The starting design was a 74-residue helical minibinder modelled against the phosphohistidine phosphatase SixA from Neptunomonas.

Target: MLTLMRHGEAGWDAPTDESRVLTAHGIAFIQHVVAENAALFGGVKRILVSPYLRTQQTVNTILAELAHQPEVITDDRWTPESDISSAIASLEAHWCEGLLVVTHQPLVGNLVSYLLEGDKLHPEPLLPAHFATLTMEWPAAALAQRVSI

Starting design: NEEERKRRKEKRRLKIMMDEIKTDAPMYTVEEVEKMFDFVLKHMEEQGLADDEELEEYFNEIKEQALEIAEEAQ

Here is the predicted structure of the unmutated complex.
Amino acid sequence: MLTLMRHGEAGWDAPTDESRVLTAHGIAFIQHVVAENAALFGGVKRILVSPYLRTQQTVNTILAELAHQPEVITDDRWTPESDISSAIASLEAHWCEGLLVVTHQPLVGNLVSYLLEGDKLHPEPLLPAHFATLTMEWPAAALAQRVSI
Amino acid sequence: NEEERKRRKEKRRLKIMMDEIKTDAPMYTVEEVEKMFDFVLKHMEEQGLADDEELEEYFNEIKEQALEIAEEAQ
């Protein structure tokens, strides 16, 4: 299974977009999401994460709630401006069972649409710290199916 | 050239920030959305892009839409 997650709510009191940090509400909501989905997060073995501070903090908040230690890989193919082909290349290079990606809109929404339908016509409207869980044999156009959590 | 590529990259980053704010506008007050667009405008000014006609039009359009969404969600 692949889980595609948007970073938690981040503030706008920062000198740059890259340095925006999670709000207190954003952190609390991530903790709530992990607690409400303990089986899903308990099965995570590898995390791919954007180098942006808000995505890094999201992963750190998740890890603090886990009894185990997934492998964490920071990959700059998961930034807000990354294209789908770069994201797919990252998935191919790191493909495993129990894969979690922590990234940004619009990339995450477009990628969910691409994996399900083969296009970007119905981008997934993920709010901060929301996620889509998909099952597929390989990350390619229209090969995924939704998993109800 | 390198200067033109850098300009296109910064414009794309700014549009992505604006689109993100619009997408999230139902979660925020009008005042919060205004502050988010103030952040974007400051970044445009720092990058020397505040007088770019296309980007200014996009900024005004997306800001107006985001403010309407935030107001309606109240």
């Amino acid at each position: 299974m692949l889980t595609l997650m948007r970073h938690g709510e981040a503030g706008w009191d920062a000198p740059t977009d890259e340095s925006r940090v999670l709000t207190a509400h954003g952190i609390a909501f991530i903790q709530h999401v992990v607690a409400e989905n303990a089986a899903l997060f308990g099965g995570v073995k590898r995390i791919l994460v954007s180098p942006y501070l808000r995505t890094q903090q999201t992963v750190n908040t998740i890890l603090a709630e886990l009894a185990h230690q997934p492998e964490v890989i920071t990959d700059d193919r998961w930034t807000p401006e990354s294209d789908i082909s770069s994201a797919i290349a990252s998935l191919e290079a790191h493909w495993c069972e129990g894969l979690l990606v922590v990234t940004h809109q619009p990339l995450v929404g477009n990628l969910v649409s691409y994996l399900l339908e083969g296009d970007k016509l119905h981008p997934e409207p993920l709010l901060p710290a929301h996620f889509a869980t998909l099952t597929m044999e390989w990350p390619a156009a229209a090969l995924a199916q939704r998993v109800s959590i | 050239n390198e200067e033109e590529r850098k300009r296109r990259k910064e414009k794309r980053r700014l549009k992505i920030m604006m689109d993100e704010i619009k997408t999230d506008a139902p979660m925020y007050t009008v005042e919060e959305v205004e502050k988010m667009f103030d952040f974007v405008l400051k970044h445009m000014e720092e990058q020397g892009l505040a007088d770019d006609e296309e980007l200014e039009e996009y900024f005004n359009e997306i800001k107006e839409q985001a403010l309407e969404i935030a107001e309606e969600a109240q």

All structures and binding outcomes here were computed, not measured.

Helix 1 supplied most of the interface. Binder R12 hydrogen-bonded to the backbone of target E81, R13 formed salt bridges with target E18 and E81, and I16 rested against target P80 and E81. Further along, M17 touched target D17, E20 and D24 both paired with target R6, and M27 lay against target L127 and P128. In the following loop, Y28 hydrogen-bonded to target E9. Binder I21, with M36 and F39 from helix 2, gathered around target W12.

## Round 1: R12K, I16N, M27I

The first variant combined R12K, I16N and M27I, and was predicted to bind about as strongly as the starting design. Lysine kept the hydrogen bond to the backbone of target E81. Asparagine traded isoleucine's packing for a hydrogen bond to the backbone of target P80 and contact with P106. Binder I27 held target L127 but lost P128, while binder T23 picked up target P125. These helix 1 gains and losses may have cancelled, and the starting design remained the running best.

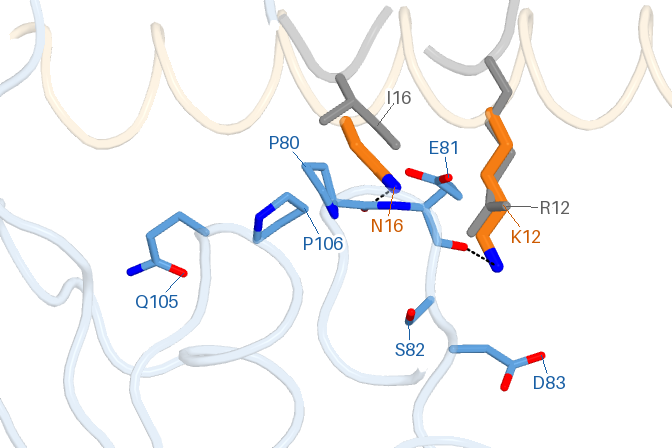
Binder I16N and R12K near target P80, E81 and P106, with old side chains in gray, new ones in orange and target residues in blue. Here and below, any dashes link polar atoms that lie close in one sampled model; the description keeps to bonds found in a majority of the models.

## Round 2: T23L

The predicted interaction with the target benefited from T23L. Threonine at this helix 1 position had no consistent partner, whereas leucine packed against target Q105. The longer side chain probably spanned a gap, and leucine also suits a helix better than threonine does. T23L was carried forward in the new running best.

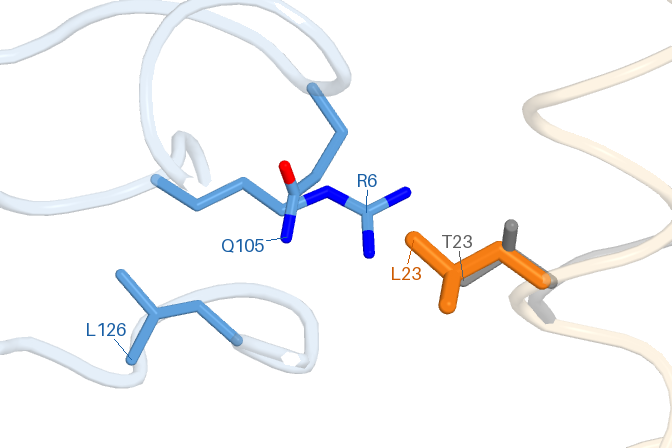
Binder T23L with target R6, Q105 and L126.

## Round 3: I16R

With I16R applied, modelled binding was greatly reduced. Isoleucine had packed against target P80 and E81. Arginine touched target P80 and P106 and formed salt bridges with D17 and E81, but also approached the positive target R54. Binder R12 and H43 lost their hydrogen bonds to the target backbone. Repulsion and bulk likely outweighed the new salt bridges, and the substitution was dropped.

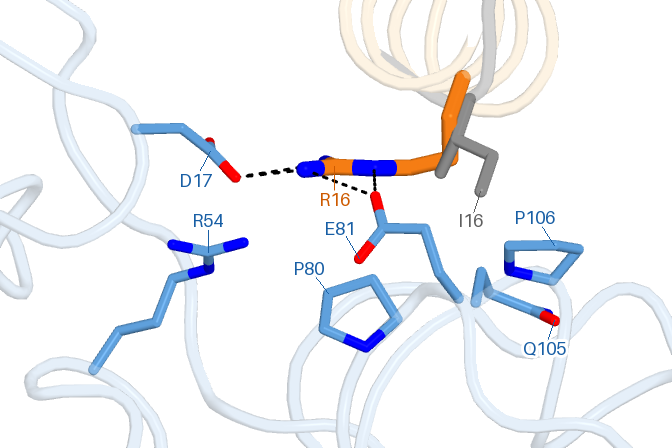
Binder I16R among target D17, R54, P80, E81 and P106.

## Round 4: L23E, P26E, H43Q

This round evaluated L23E, P26E and H43Q. The variant was computed to bind about as strongly as the running best, and was not kept. Binder E23 still packed against target Q105 and added a hydrogen bond to it, suggesting that reach mattered more here than hydrophobicity. Position 26 made no lasting contact as either residue. On helix 2, Q43 preserved histidine's hydrogen bond to the backbone of target P15, and binder F39 gained contact with target A14.

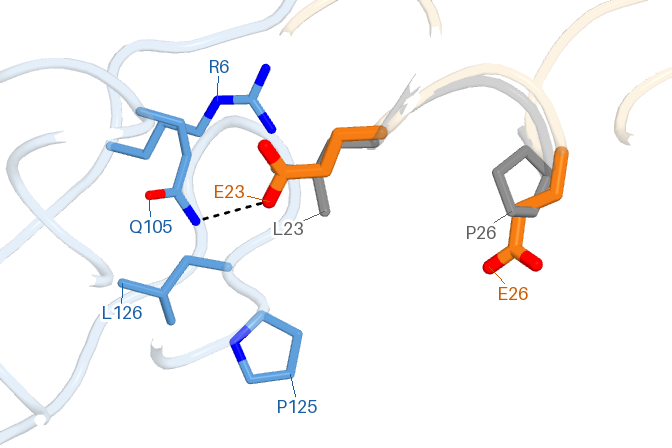
Binder L23E and P26E with target R6, Q105, P125 and L126.

## Round 5: R12P, I21Y, F39V

For the R12P, I21Y and F39V variant, the predicted interaction suffered badly. In the running best, R12 held the backbone of target E81, I21 touched target W12, and F39 lay against target W12 and R20. The variant could not be placed reliably and was discarded. Proline may have distorted helix 1, or the other substitutions may have spoiled the fit around the tryptophan.

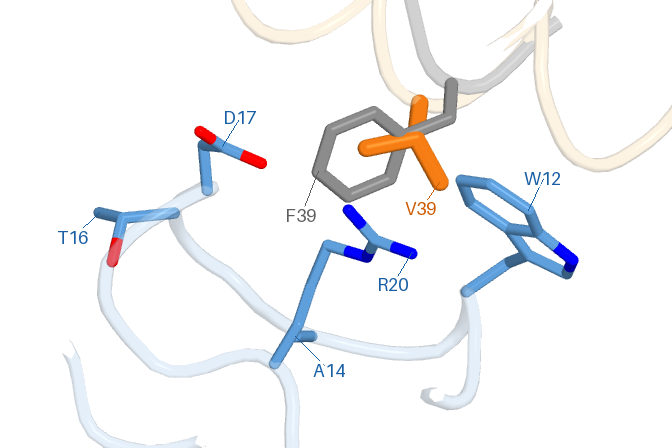
Binder F39V with target W12, T16, D17 and R20.

## Round 6: I16E, E20L, F39Y

With I16E, E20L and F39Y in place, binding was expected to fall sharply, and none was retained. No dependable pose emerged, leaving only the old contacts as a guide. E20L removed a charge that had paired with target R6, I16E put an acid where isoleucine had touched the acidic target E81, and F39Y added a hydroxyl near target W12. Any of these could have contributed.

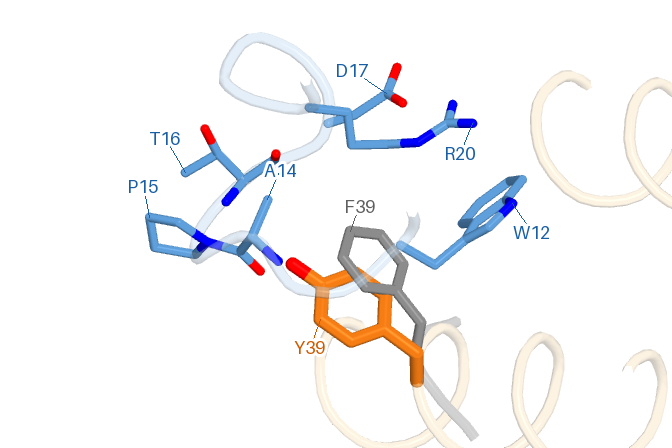
Binder F39Y, laid onto the earlier pose, near target W12, P15 and R20.

## Round 7: M36F

M36F was evaluated alone, and this binder was predicted to bind more weakly than the running best. Both side chains reached target W12 from helix 2. With phenylalanine, binder E20 also touched that tryptophan, but binder H43 lost its hydrogen bond to target P15. The rigid ring may have nudged helix 2 where a flexible chain could adapt. Methionine stayed.

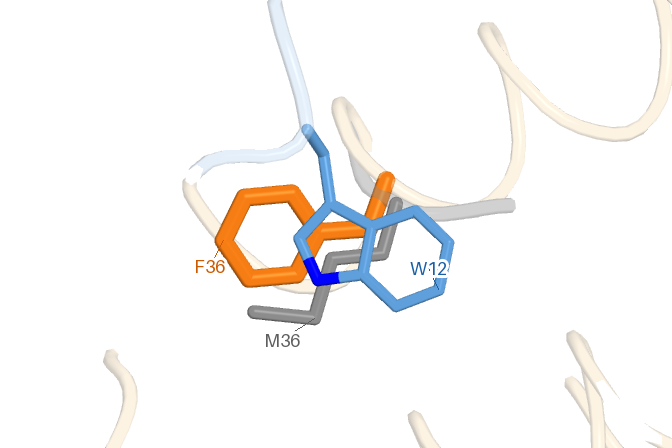
Binder M36F beside target W12.

## Round 8: F39H

The modelled interaction between the target and the F39H variant suffered. Histidine stayed against target W12 but exchanged target R20 for D13, and binder E20 again met the tryptophan. A smaller, more polar ring probably covered this patch less well than phenylalanine, which was retained.

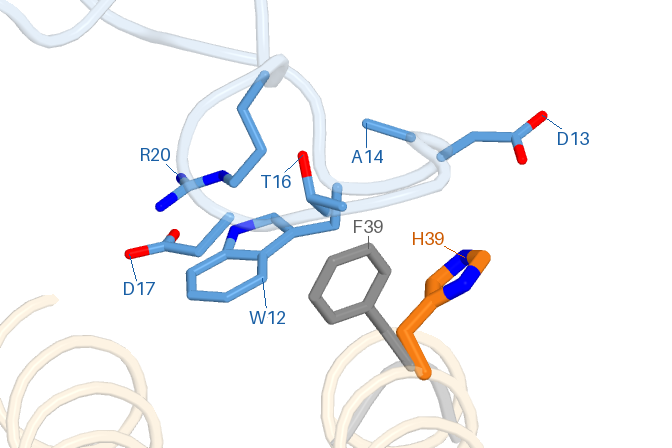
Binder F39H with target W12, D13 and R20.

## Round 9: D24Q

With D24Q applied, predicted binding was much reduced. The neutral amide gave up the salt bridge to target R6, instead touching target E9 and hydrogen-bonding to target W12 and the A10 backbone. The binder shifted: R12, R13 and I16 found new partners but lost their respective links to the target's E81 backbone, E18 and P80. The aspartate, which was kept, therefore seemed to hold helix 1 in register.

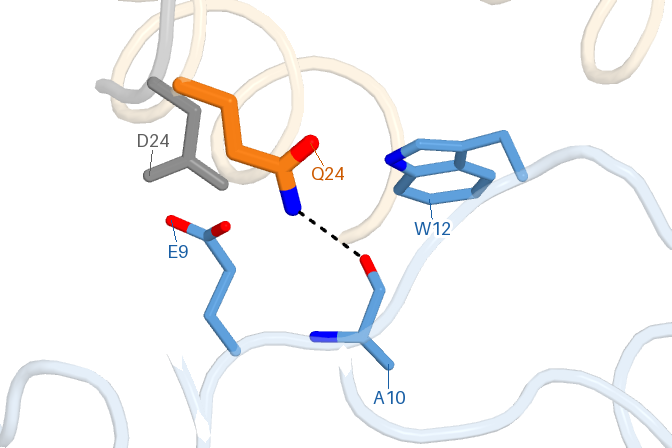
Binder D24Q near target E9, A10 and W12, with the old binder laid onto the new pose.

## Round 10: I16S, D24W, M27K

Next came I16S, D24W and M27K. This binder was computed to bind far more weakly than the running best and was set aside, its placement unresolved. Tryptophan could not replace aspartate's salt bridge to target R6, serine offered little surface to target P80, and lysine brought charge toward the nonpolar target L127 and P128. Round 9 suggested that losing D24 might have been enough.

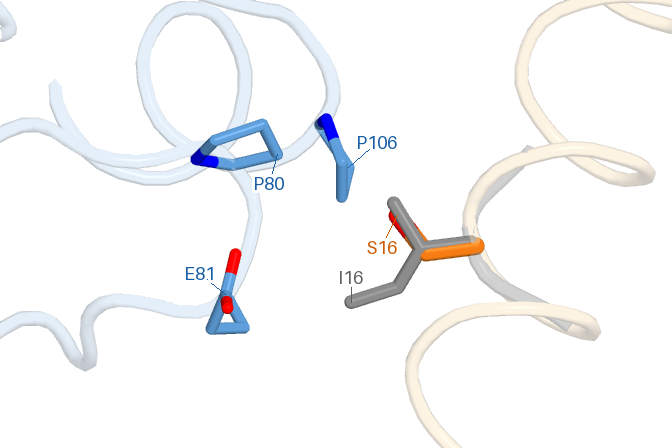
Binder I16S, laid onto the earlier pose, with target P80, E81 and P106.

## Round 11: R13P, E20K, L23V

Under R13P, E20K and L23V, the predicted interaction suffered heavily, and the variant was dropped without a trustworthy pose. R13P replaced the partner of target E18 and E81 with a helix breaker. E20K reversed the charge facing target R6, and L23V shortened the side chain that reached target Q105. Each was a plausible cause, but their effects could not be separated.

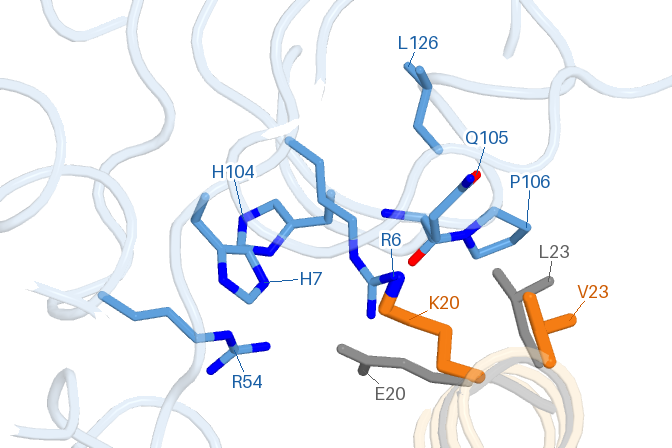
Binder E20K and L23V, overlaid on the earlier pose, with target R6, R54 and Q105.

## Round 12: E20Q, I21Y, M36V

With E20Q, I21Y and M36V applied, binding was expected to be far weaker, and the running best stood. The new contacts were too uncertain to read. Glutamine kept roughly glutamate's shape but lacked its charge for target R6. Meanwhile, one binder residue flanking target W12 grew and another shrank, possibly upsetting that packing too.

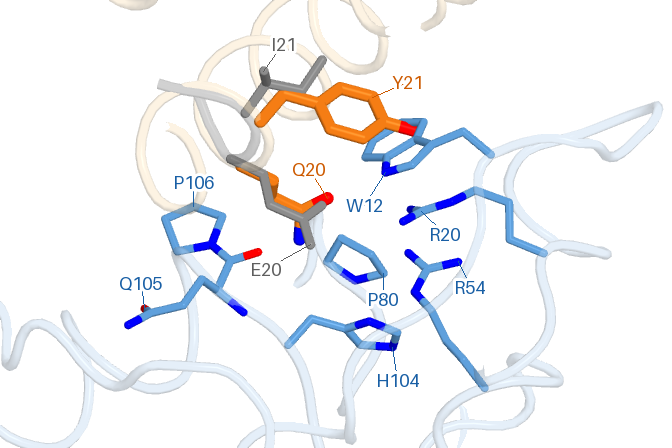
Binder E20Q and I21Y, laid onto the earlier pose, near target W12, R20, R54 and Q105.

## Round 13: R13Y, L23V, F39I

This round tested R13Y, L23V and F39I. The binder was predicted to bind much more weakly than the running best, found no convincing position, and was discarded. Tyrosine could not reproduce arginine's salt bridges to target E18 and E81. The beta-branched valine and isoleucine may also have reached less well toward target Q105 and W12, respectively.

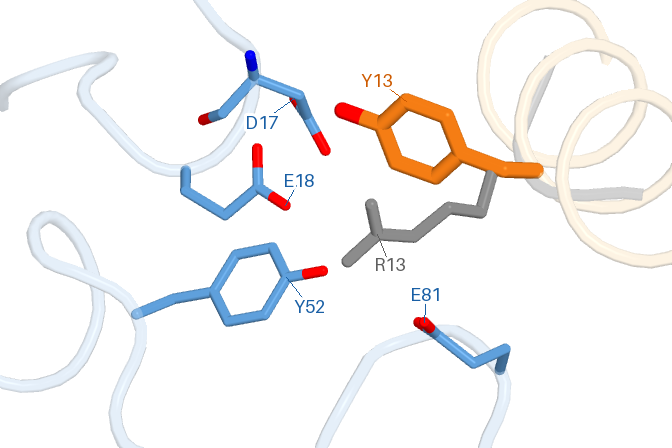
Binder R13Y, overlaid on the earlier pose, with target D17, E18, Y52 and E81.

## Round 14: E3K, M18P, H43Q

The computed interaction of the E3K, M18P and H43Q variant suffered severely, leaving no reliable pose and nothing to carry forward. Contacts did not explain this: binder E3 and M18 had no regular target partners, and Q43 had preserved the bond to target P15 in round 4. The likeliest cause was proline in the middle of helix 1, since it cannot donate a backbone hydrogen bond.

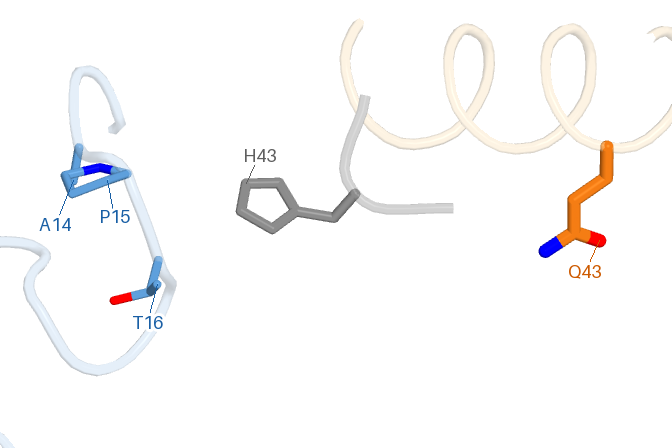
Binder H43Q, laid onto the earlier pose, beside target A14, P15 and T16.

## Round 15: I16M, M27A, Y28L

With I16M, M27A and Y28L applied, modelled binding dropped steeply, and all were rejected. Methionine touched target P106 instead of P80 and E81. Binder L23 also met target P106, while binder R12 lost its bond to the target backbone. Alanine no longer reached target L127 and P128, and leucine lost tyrosine's hydrogen bond to target E9. The interface appeared to loosen at both ends.

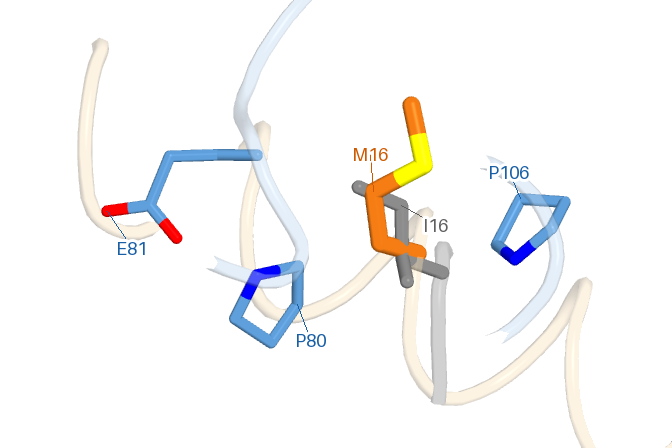
Binder I16M with target P80, E81 and P106.

## Round 16: M36Q, H43Q, Q65E

M36Q, H43Q and Q65E were evaluated together. This binder was predicted to bind more strongly than the running best and replaced it, so these substitutions joined T23L. Binder Q36 packed against target W12 as methionine had, Q43 kept the hydrogen bond to the backbone of target P15, and position 65, on helix 3, still had no stable target contact. The unchanged partners left the gain unexplained, and no single substitution could be credited.

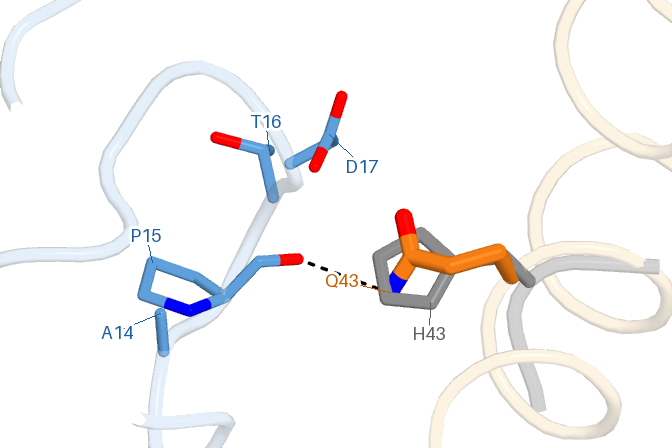
Binder H43Q with target A14, P15, T16 and D17.

## Round 17: I16L, I21L, Y28F

For the I16L, I21L and Y28F variant, the predicted interaction suffered greatly, and the running best was unchanged. Binder L16 kept target E81 and P106 but lost P80. Binder L21 still touched target W12, although binder M17 no longer did. Lacking tyrosine's hydroxyl, F28 lost both the hydrogen bond and the packing with target E9. Round 15 had also lost target P80 and E9, hinting that these contacts mattered, though neither round isolated them.

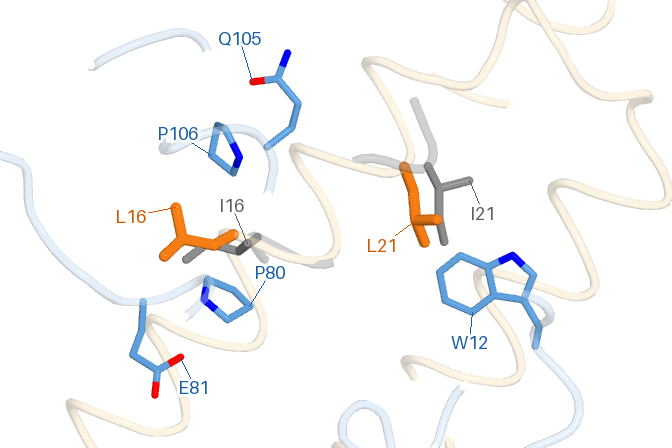
Binder I16L and I21L with target W12, P80, E81 and P106.

## Round 18: R12M, D24P, F39S

With R12M, D24P and F39S applied, computed binding was drastically reduced, and the variant, which had no credible pose, was dropped. R12M replaced a residue bonded to the backbone of target E81. D24P removed a salt bridge to target R6 and probably strained helix 1. Serine was likely too small to replace a ring that now lay against target W12, T16, D17 and R20.

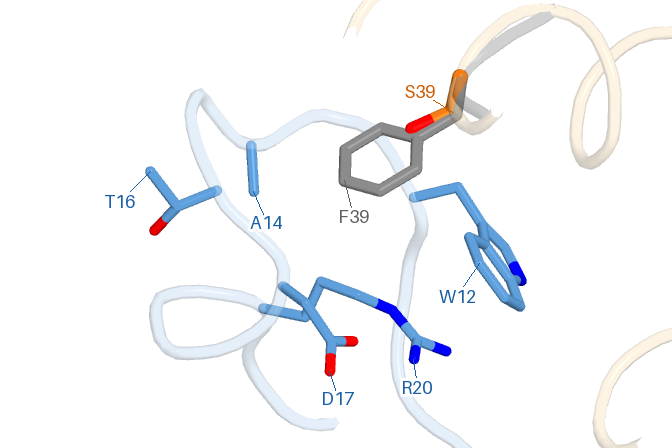
Binder F39S, overlaid on the earlier pose, with target W12, T16, D17 and R20.

## The final design and what the target favored

The best design overall came from round 16 and carried T23L, M36Q, H43Q and Q65E. It was predicted to bind far better than the starting design, with a confidently modelled interface.

Final design: NEEERKRRKEKRRLKIMMDEIKLDAPMYTVEEVEKQFDFVLKQMEEQGLADDEELEEYFNEIKEEALEIAEEAQ

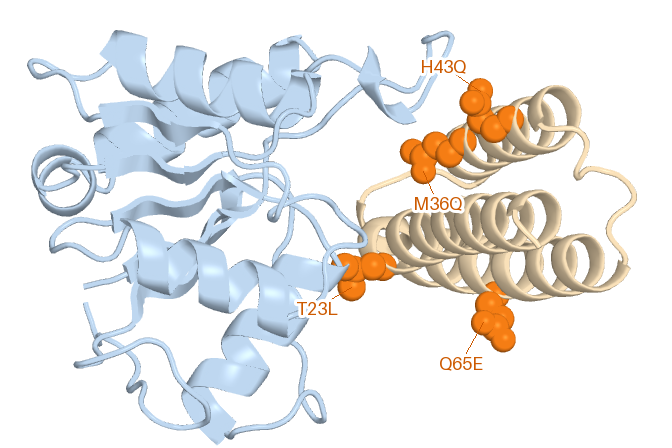
The whole final complex, with the target in pale blue, the binder in pale orange and side chains that differ from the start as orange spheres.

The predictions favored an unbroken helix 1 with charges complementing the target: acids at binder 20 and 24 for target R6, arginine at 13 for target E18 and E81, and a long basic residue at 12 for the target E81 backbone. Of these, only D24 was tested alone. They also favored a compact residue at 16 that kept hold of target P80, enough length at 23 to reach target Q105, a nonpolar residue at 27 near target L127 and P128, and tyrosine at 28 for target E9.

Around target W12, the preferred binder had methionine at 17, isoleucine at 21, a flexible chain such as glutamine at 36, and phenylalanine at 39. Glutamine or histidine at 43 could bond to the backbone of target P15.

The predictions argued against neutralizing binder D24 and against arginine at 16, phenylalanine at 36 or histidine at 39. Combined substitutions also cautioned against new prolines in helix 1 and against losing the charges of binder R13 and E20.